Substitutions in an antibody Fv against a TIGR03757 family integrating conjugative element protein

The target, a TIGR03757 family protein from Pseudomonadota: MLVVTDSRHPVQAPAGVRIIELDQATRIEVELAAHLPADPQQAAALVRQRLHDGGEALQRRIGHAYQGVADAWGLGIAKIPAVVVDRRYVVYGEPDVPRAVARINAYRSTQP

The starting antibody Fv: VH: EVQLVESGGGLVQPGGSLRLSCAASEFKVIDNWISWVRQAPGKGLEWVSVILTAFLTKYADSVKGRFTISRDNSKNTLYLQMNSLRAEDTGVYYCARTYRSGLDYWGQGTLVTVSS VL: DIQMTQSPSSLSASVGDRVTITCQASQDISIYLNWYQQKPGKAPKLLIFDATTLQTGVPSRFSASGSGTDFTFTISSLQPEDIATYYCHQAYGNIRTFGQGTRLEIK

Computed backbone of the complex, before any changes:
Amino acid sequence: MLVVTDSRHPVQAPAGVRIIELDQATRIEVELAAHLPADPQQAAALVRQRLHDGGEALQRRIGHAYQGVADAWGLGIAKIPAVVVDRRYVVYGEPDVPRAVARINAYRSTQP
Amino acid sequence: EVQLVESGGGLVQPGGSLRLSCAASEFKVIDNWISWVRQAPGKGLEWVSVILTAFLTKYADSVKGRFTISRDNSKNTLYLQMNSLRAEDTGVYYCARTYRSGLDYWGQGTLVTVSS
Amino acid sequence: DIQMTQSPSSLSASVGDRVTITCQASQDISIYLNWYQQKPGKAPKLLIFDATTLQTGVPSRFSASGSGTDFTFTISSLQPEDIATYYCHQAYGNIRTFGQGTRLEIK
């Protein structure tokens, strides 16, 4: 099970549920580019320093952000919030994840 | 009111290069996934490329290594840089926005002709 | 790549007929299949997404069904304005592919 959303559509999910925030990559890019000096060499040096100072926590955040977008594309998800079960059942527009799962289960019980 | 307008098509020799533009209005390209789709004369549709983030792009195998999708967020415009063009790259090139798994808004297309 | 095989390649039918077009995926793509209509000289128009859901403004005579590998598109009562080429489109995985198209004509 996974949840696809962004920072403007908060969801209520149990611990351990994977949550993809589609705008996380853009937010990281803006943070790294904030208040850069006009000189291109100094700007590039500052970005490298910010990447270095962020350490493994920043690298994980970057990796999760880009992998999340790639996974959402691979599922064809374009509307948020989305709750996806078994890569097959999707509920849109329900920010309460347990409630979305209950709706998926109810739909499945009416199928042949 | 959502619009996508392609430009930059034309006649080019095999092995040449061409840059297509796709200008968007009534939505921001930074907030949307936008694809290039092409159609050879009298033939079907072929998905070419998508830009998902500044550094996350996908390509059809037929164009990988030769074509580069990019965007300029300040101009709200996408680009398709086409290098090492071949006769089979001839066709109408559309840009299209992804919505609810489908491509819901399409531009009018721009014609690319690769011929000696 | 996921291959999409569309049948038939062309079709001729009378106004009022029920028209059925099929699309088969080379692997399970769940519900991630779309249907497009393209009239001559125009960009394609999205009719159906997520295998069965009609796009806003699409007439109710259009419908579709299927999941997994086998998908069906139906026009319940063919109208003269439905002359077009119809494409299925898979939206699963990294690479997107279209069927080869079905050209629909009125007898």

Numbering runs sequentially along each chain. The site includes a helical target surface bearing Tyr66, Val69, Ala72 and Trp73, a loop from Gly76 to Lys79, and a stretch from Arg87 to Tyr92. The heavy-chain CDR1 and CDR2 loops cover the helical surface, while the light chain reaches target Trp73, Leu75, Arg87 and Arg88. All structures and outcomes here are computed predictions, not measurements. Each step is compared with the parent, the best design so far.

Problem. If the binder carried light-chain Asn94Arg/Arg96His, would its predicted binding get stronger?

Solution. No, it is predicted to weaken, and the parent stays. Light-chain Asn94 and Arg96 both hydrogen-bond with target Trp73, and Arg96 also rests against it. The variant cannot be placed reliably on the target, so disruption of these contacts is only a possible explanation.

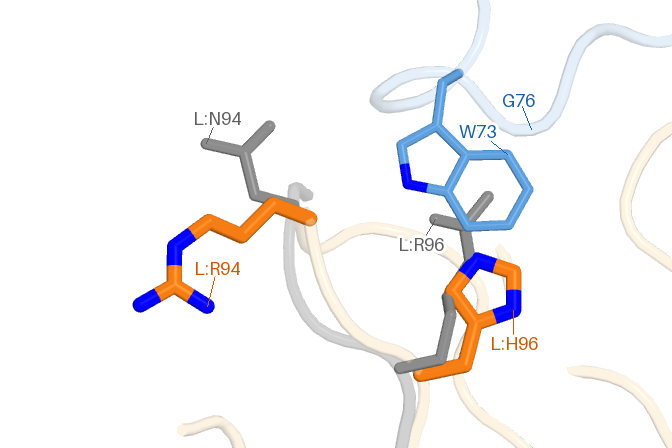
Light-chain Asn94Arg/Arg96His near target Trp73 and Gly76, with old side chains gray, new ones orange and target residues blue. Dashes in these pictures mark polar contacts in a single prediction; a bond that most other predictions lack is treated as absent in the text.

Problem. True or false: heavy-chain Trp33Tyr changes predicted binding very little.

Solution. True, and the parent is retained. Tryptophan spans target Leu22, Val69, Ala72 and Trp73, whereas the smaller tyrosine reaches only Val69 and Trp73. Target Glu29 gains a hydrogen bond from the heavy-chain Ala54 backbone and a salt bridge with heavy-chain Arg71, which may offset the lost packing.

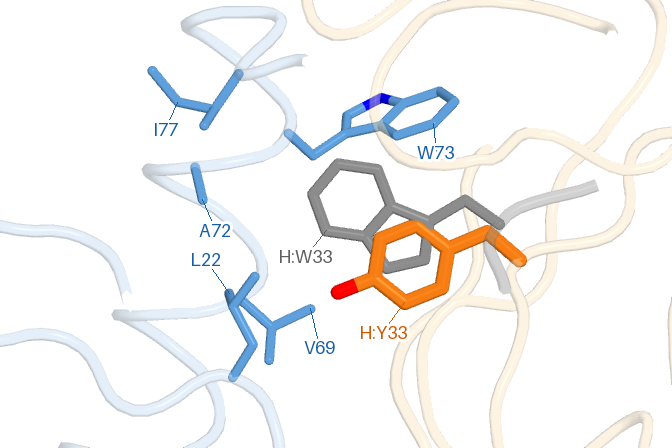
Heavy-chain Trp33Tyr beside target Leu22, Val69, Ala72 and Trp73.

Problem. Would dropping heavy-chain Trp33Phe/Arg100His mean missing a better binder?

Solution. No, predicted binding declines, so the pair is dropped. In the parent, heavy-chain Trp33 covers a hydrophobic patch and heavy-chain Arg100 lies against target Lys79. The variant yields no dependable model of the complex, and neither substitution can be blamed alone.

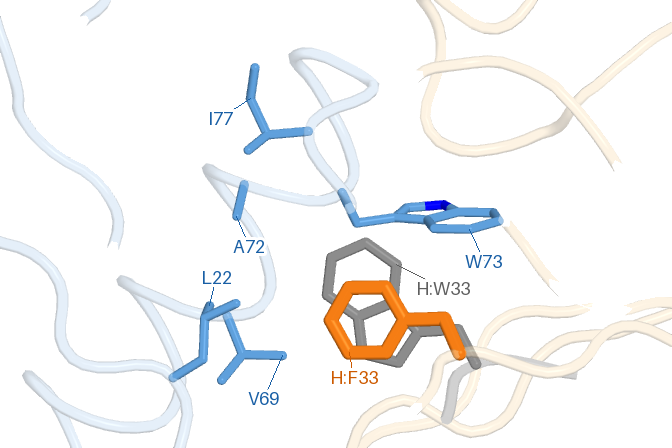
Heavy-chain Trp33Phe beside target Leu22, Val69, Ala72 and Trp73.

Problem. Should we expect heavy-chain Arg100Tyr to boost binding?

Solution. Yes, a boost is predicted, and this variant becomes the parent. Arginine holds a positive charge close to target Lys79. Tyrosine keeps the contact with that lysine and adds one with target Tyr92, so relief of repulsion and extra packing probably both help. Heavy-chain Trp33 also reaches target Ala78, and light-chain Tyr32 gains a hydrogen bond to the target Leu75 backbone.

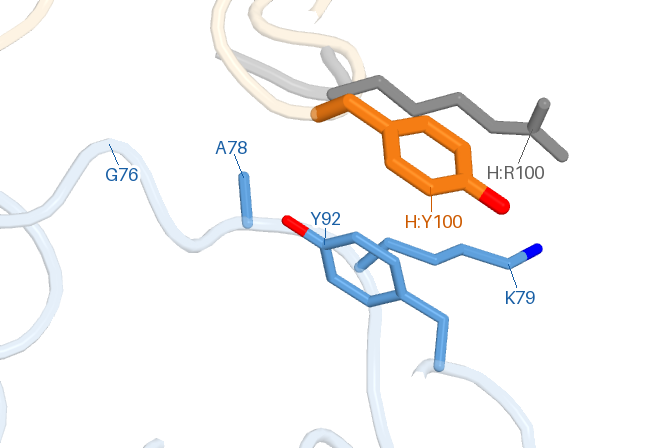
Heavy-chain Arg100Tyr with target Ala78, Lys79 and Tyr92.

Problem. Is the heavy-chain Trp33Phe variant a stronger binder than the parent?

Solution. No, it is predicted to be weaker and is set aside. Tryptophan now touches target Leu22, Val69, Ala72, Trp73, Ile77 and Ala78; phenylalanine keeps only Val69 and Trp73. The backbone hydrogen bond between light-chain Gly93 and target Gly74 also goes. The smaller ring apparently underfills the patch, without the compensating bonds seen earlier with tyrosine.

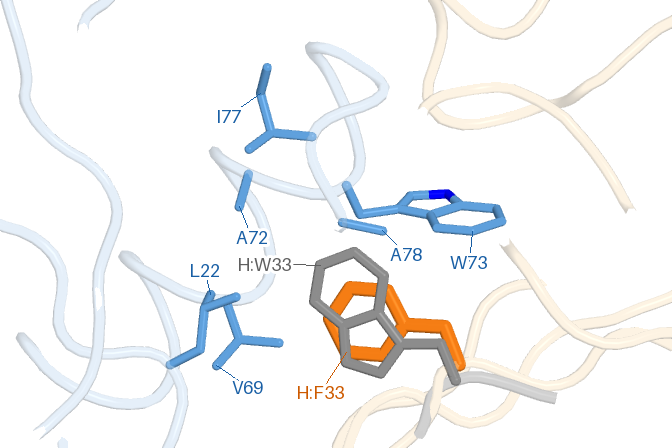
Heavy-chain Trp33Phe among target Leu22, Val69, Trp73, Ile77 and Ala78.

Problem. Light-chain Ser30Arg/Gly93Lys would impair recognition of the target. True?

Solution. Not true; predicted recognition holds steady, and the parent stays. Light-chain Ser30 touches target Arg88 and hydrogen-bonds to its backbone, whereas arginine brings like charge near target Arg87 and Arg88. Light-chain Lys93 preserves glycine's backbone bond to target Gly74. The contacts do not explain why the added charge is tolerated.

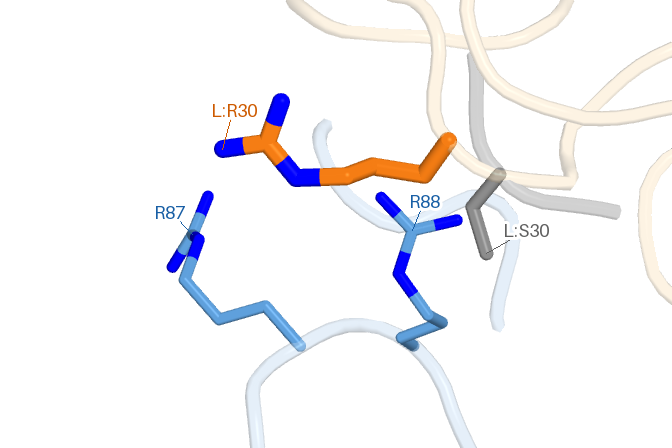
Light-chain Ser30Arg near target Arg87 and Arg88.

Problem. If the binder carried light-chain Ser30Ala/Tyr92Trp, would it bind more strongly?

Solution. Yes, the predicted gain is large, and both substitutions carry forward. Light-chain Tyr92 only grazes the target, while tryptophan lies against target Leu75 and Arg87; its broad ring plausibly suits both leucine and the flat face of arginine. Light-chain Ala30 still touches target Arg88, without serine's hydrogen bond. The light-chain Gly93 backbone gains a bond to target Trp73, while light-chain Ala91 loses one to target Gly76. This step cannot divide the credit between the substitutions.

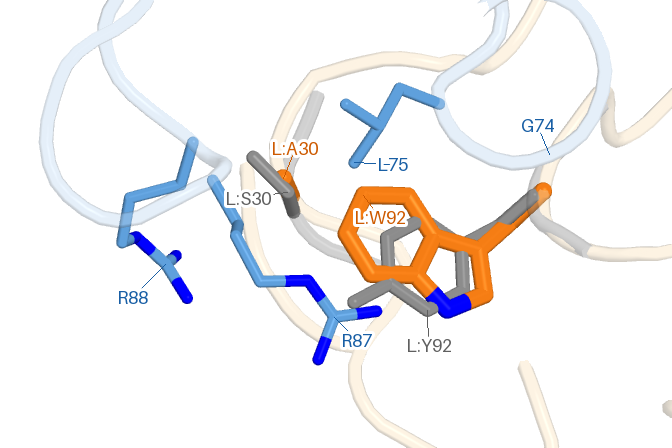
Light-chain Ser30Ala/Tyr92Trp with target Leu75, Arg87 and Arg88.

Problem. True or false: heavy-chain Trp33Tyr/light-chain Trp92Tyr changes binding very little.

Solution. False; predicted binding deteriorates sharply, and the parent stands. Heavy-chain Tyr33 retains only target Trp73, light-chain Tyr92 keeps target Leu75 but loses Arg87, and light-chain Gly93 loses its bond to target Trp73. Since heavy-chain Trp33Tyr was neutral earlier, the light-chain reversal is a reasonable suspect, although the parent has changed since then.

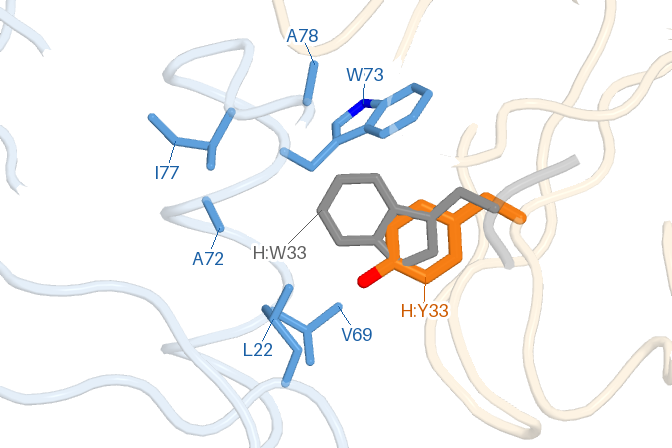
Heavy-chain Trp33Tyr among target Val69, Trp73, Ile77 and Ala78.

Problem. Would leaving out heavy-chain Phe55Met cost us a better binder?

Solution. No, predicted binding is about the same, so it is left out. Phenylalanine rests against target Glu29. The flexible methionine does too, adding a backbone hydrogen bond to it and contact with target Tyr66. Either hydrophobic side chain seems adequate, and the extra contacts bring no evident benefit.

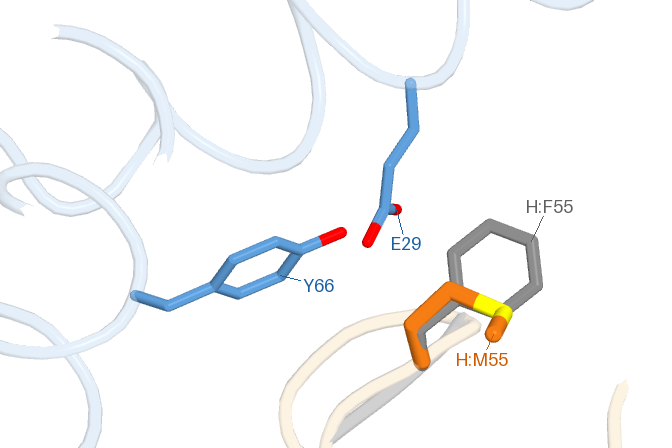
Heavy-chain Phe55Met beside target Glu29 and Tyr66.

Problem. Should we expect a boost from heavy-chain Tyr100Arg?

Solution. No, expect a steep decline; tyrosine stays. Arginine still touches target Lys79 but loses target Tyr92, and light-chain Gly93 loses its bond to target Trp73. This isolated reversal supports the inference that a neutral aromatic ring suits this spot better than a positive charge.

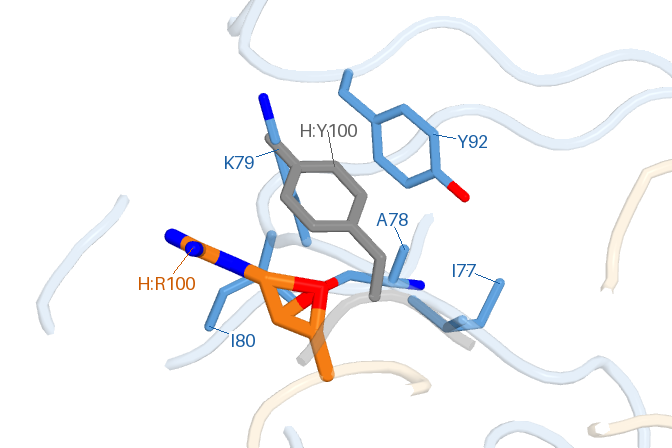
Heavy-chain Tyr100Arg with target Lys79, Ile80 and Tyr92.

Problem. Does the light-chain Asn94Trp variant bind more strongly than the parent?

Solution. No, it is predicted to be far weaker and is discarded. Tryptophan keeps the backbone hydrogen bond to target Trp73 and adds packing against target Ala70 and Trp73. However, target Trp73 loses its contact with heavy-chain Lys58 and its bond with light-chain Gly93. The bulky ring may disturb neighbors that contribute more than it does.

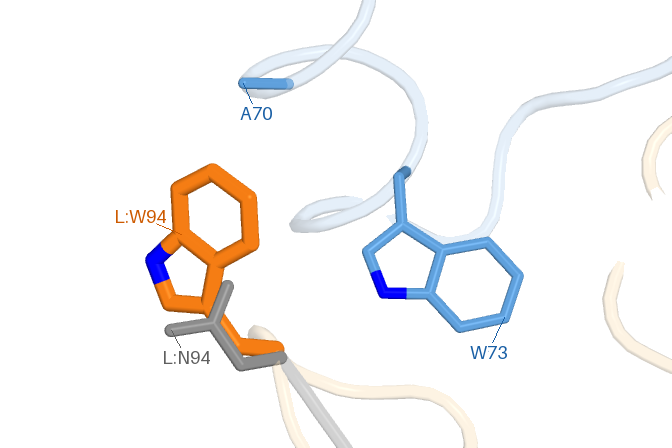
Light-chain Asn94Trp beside target Ala70 and Trp73.

Problem. Heavy-chain Leu52Met/light-chain Ala91Thr would impair recognition. True?

Solution. True, predicted recognition suffers, and the parent remains. Methionine touches target Val69 and Trp73 as leucine does, and threonine, like alanine, hardly meets the target. Elsewhere, heavy-chain Trp33 loses target Ile77 and Ala78, heavy-chain Tyr100 gains target Leu22 and Ile80, and target Glu29 trades a hydrogen bond with heavy-chain Thr53 for a salt bridge with heavy-chain Arg71. This suggests a less favorable seating, which either substitution could cause.

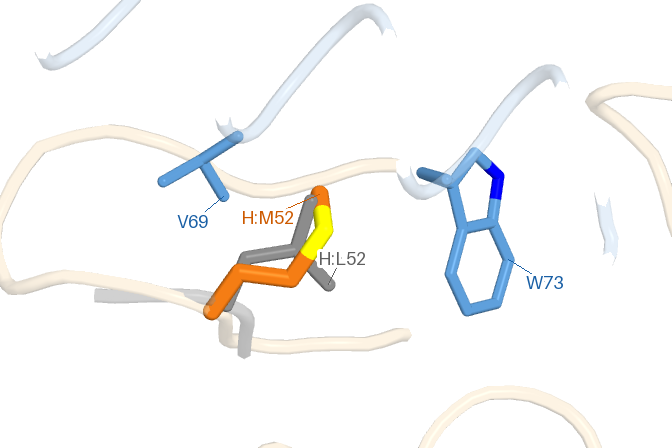
Heavy-chain Leu52Met with target Val69 and Trp73.

Problem. If we pass over heavy-chain Tyr100Asn/Ser101Tyr, do we miss a better binder?

Solution. No, modelled binding declines, and the parent is kept. Asparagine gives up the packing against target Lys79 and Tyr92. Heavy-chain Ser101 merely brushes target Gly76, whereas its replacement hydrogen-bonds to target Arg8 and touches target His9. Heavy-chain Trp33 again loses target Ile77 and Ala78. The new contacts apparently fail to repay these losses.

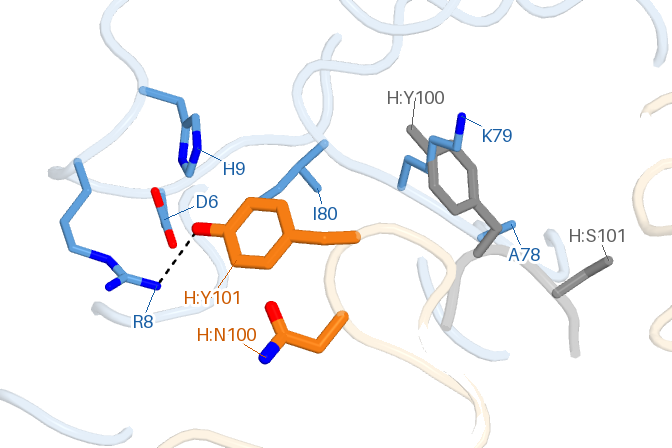
Heavy-chain Tyr100Asn/Ser101Tyr, with the old binder laid onto the new pose, near target Arg8, His9, Lys79 and Ile80.

Problem. Is light-chain Tyr32Arg/Ala91Gly likely to boost binding?

Solution. Yes, predicted binding improves, and this becomes the parent. Arginine keeps tyrosine's hydrogen bond to the target Leu75 backbone and its contact with target Gly76, but loses target Ile77. Glycine, like alanine, only skims the surface. The contacts do not explain the gain, and neither substitution is tested alone.

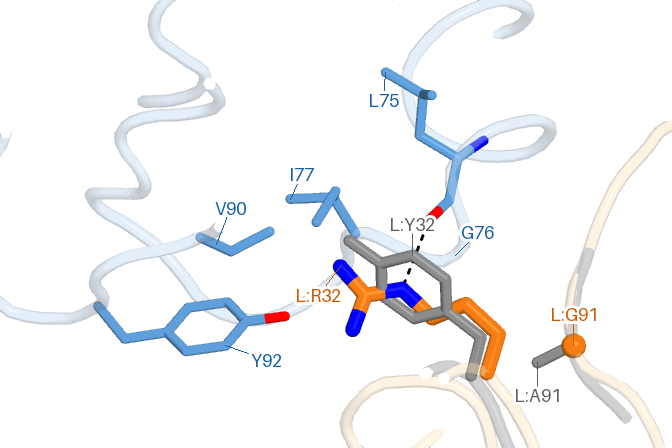
Light-chain Tyr32Arg/Ala91Gly near target Leu75, Gly76 and Ile77.

Problem. Is heavy-chain Ser101Arg/light-chain Trp92Phe a stronger binder than the parent?

Solution. No, it is computed to be weaker and is not kept. Arginine exchanges serine's contact with target Gly76 for a salt bridge to target Asp6, while phenylalanine loses tryptophan's packing against target Leu75 and Arg87. Among other shifts, heavy-chain Trp33 loses target Ile77 and Ala78. Lost packing may outweigh the new charge pair.

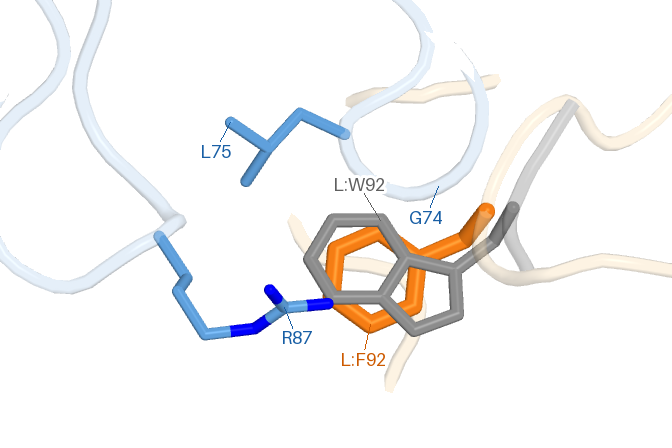
Light-chain Trp92Phe beside target Gly74, Leu75 and Arg87.

Problem. Light-chain Asp50Leu would impair recognition. True?

Solution. True, impairment is predicted, so aspartate stays. Leucine settles against target Tyr92, which aspartate scarcely reaches, and heavy-chain Thr98 gains target Ala78. Yet heavy-chain Thr53, Ala54 and Phe55 all lose interactions with target Glu29. A local gain seems to be paid for elsewhere in the interface.

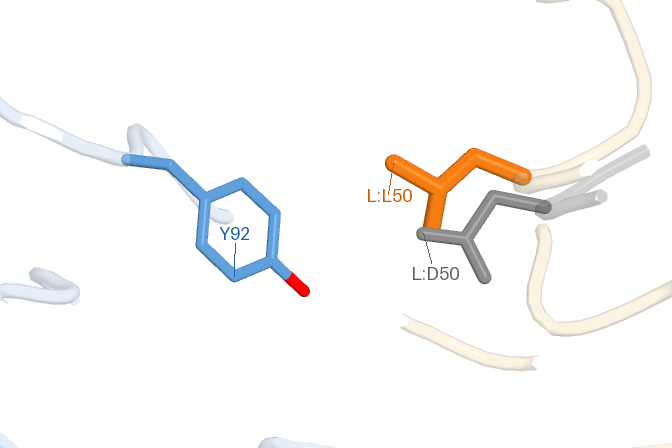
Light-chain Asp50Leu beside target Tyr92.

Problem. With heavy-chain Ser35Asn/Tyr100Leu, would binding get stronger?

Solution. No, it is predicted to weaken, and the parent holds. Asparagine, like serine, only grazes target Trp73, and leucine retains tyrosine's partners, target Lys79 and Tyr92. Heavy-chain Phe55 loses target Tyr66. A flat ring may fit better than a branched chain, but the paired substitutions leave that uncertain.

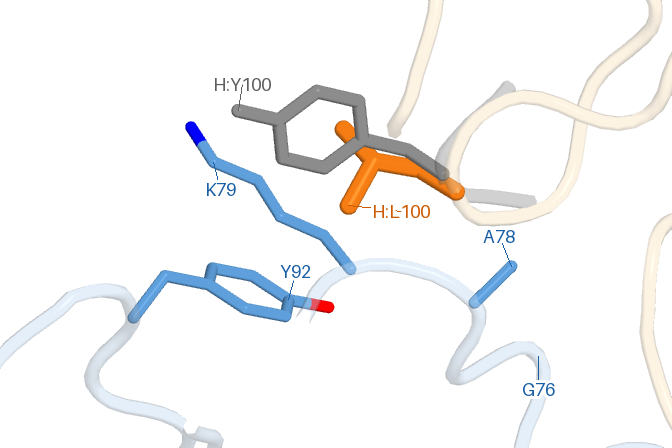
Heavy-chain Tyr100Leu with target Ala78, Lys79 and Tyr92.

Problem. True or false: heavy-chain Ala54Gly changes predicted binding very little.

Solution. True, and the parent stays. The hydrogen bond to target Glu29 comes from the backbone and survives, which probably makes the methyl group dispensable. Heavy-chain Thr53 gains contact with target Ala25 without evident benefit.

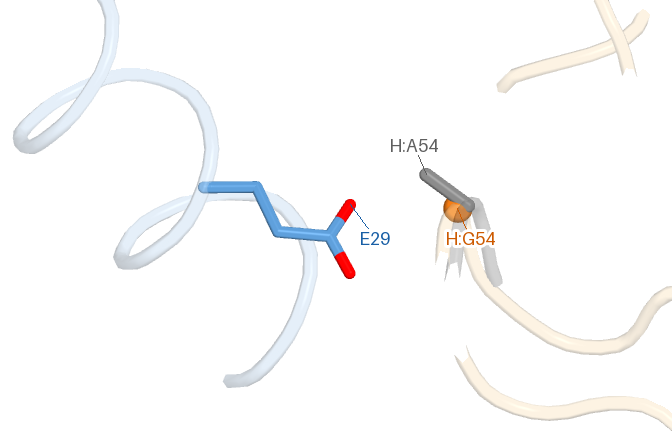
Heavy-chain Ala54Gly beside target Glu29.

The best design overall carries heavy-chain Arg100Tyr and light-chain Ser30Ala/Tyr32Arg/Ala91Gly/Tyr92Trp. It is predicted to bind far better than the start, with a confidently modelled interface.

Its sequence: VH: EVQLVESGGGLVQPGGSLRLSCAASEFKVIDNWISWVRQAPGKGLEWVSVILTAFLTKYADSVKGRFTISRDNSKNTLYLQMNSLRAEDTGVYYCARTYYSGLDYWGQGTLVTVSS VL: DIQMTQSPSSLSASVGDRVTITCQASQDIAIRLNWYQQKPGKAPKLLIFDATTLQTGVPSRFSASGSGTDFTFTISSLQPEDIATYYCHQGWGNIRTFGQGTRLEIK

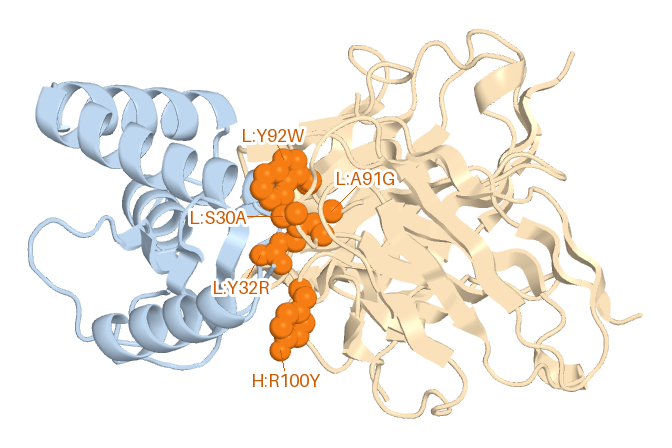
The whole final complex, with the target pale blue, the binder pale orange and side chains that differ from the start as orange spheres.

What, then, does this target want? The predictions favor large aromatic side chains at three positions: heavy-chain Trp33 across the hydrophobic patch around target Val69 and Trp73, heavy-chain Tyr100 against target Lys79 and Tyr92, and light-chain Trp92 against target Leu75 and Arg87. The last arrives together with light-chain Ala30, and light-chain Arg32 and Gly91 are likewise favored as a pair. The predictions also favor preserving the hydrogen bonds from light-chain Gly93, Asn94 and Arg96 to target Trp73, and from heavy-chain CDR2 to target Glu29, although heavy-chain positions 54 and 55 tolerate modest changes.

They argue against smaller rings at the tryptophan positions, arginine at heavy-chain 100, bulk at light-chain 94 and leucine at light-chain 50. A new contact appears to be worth little here if it unseats those already in place.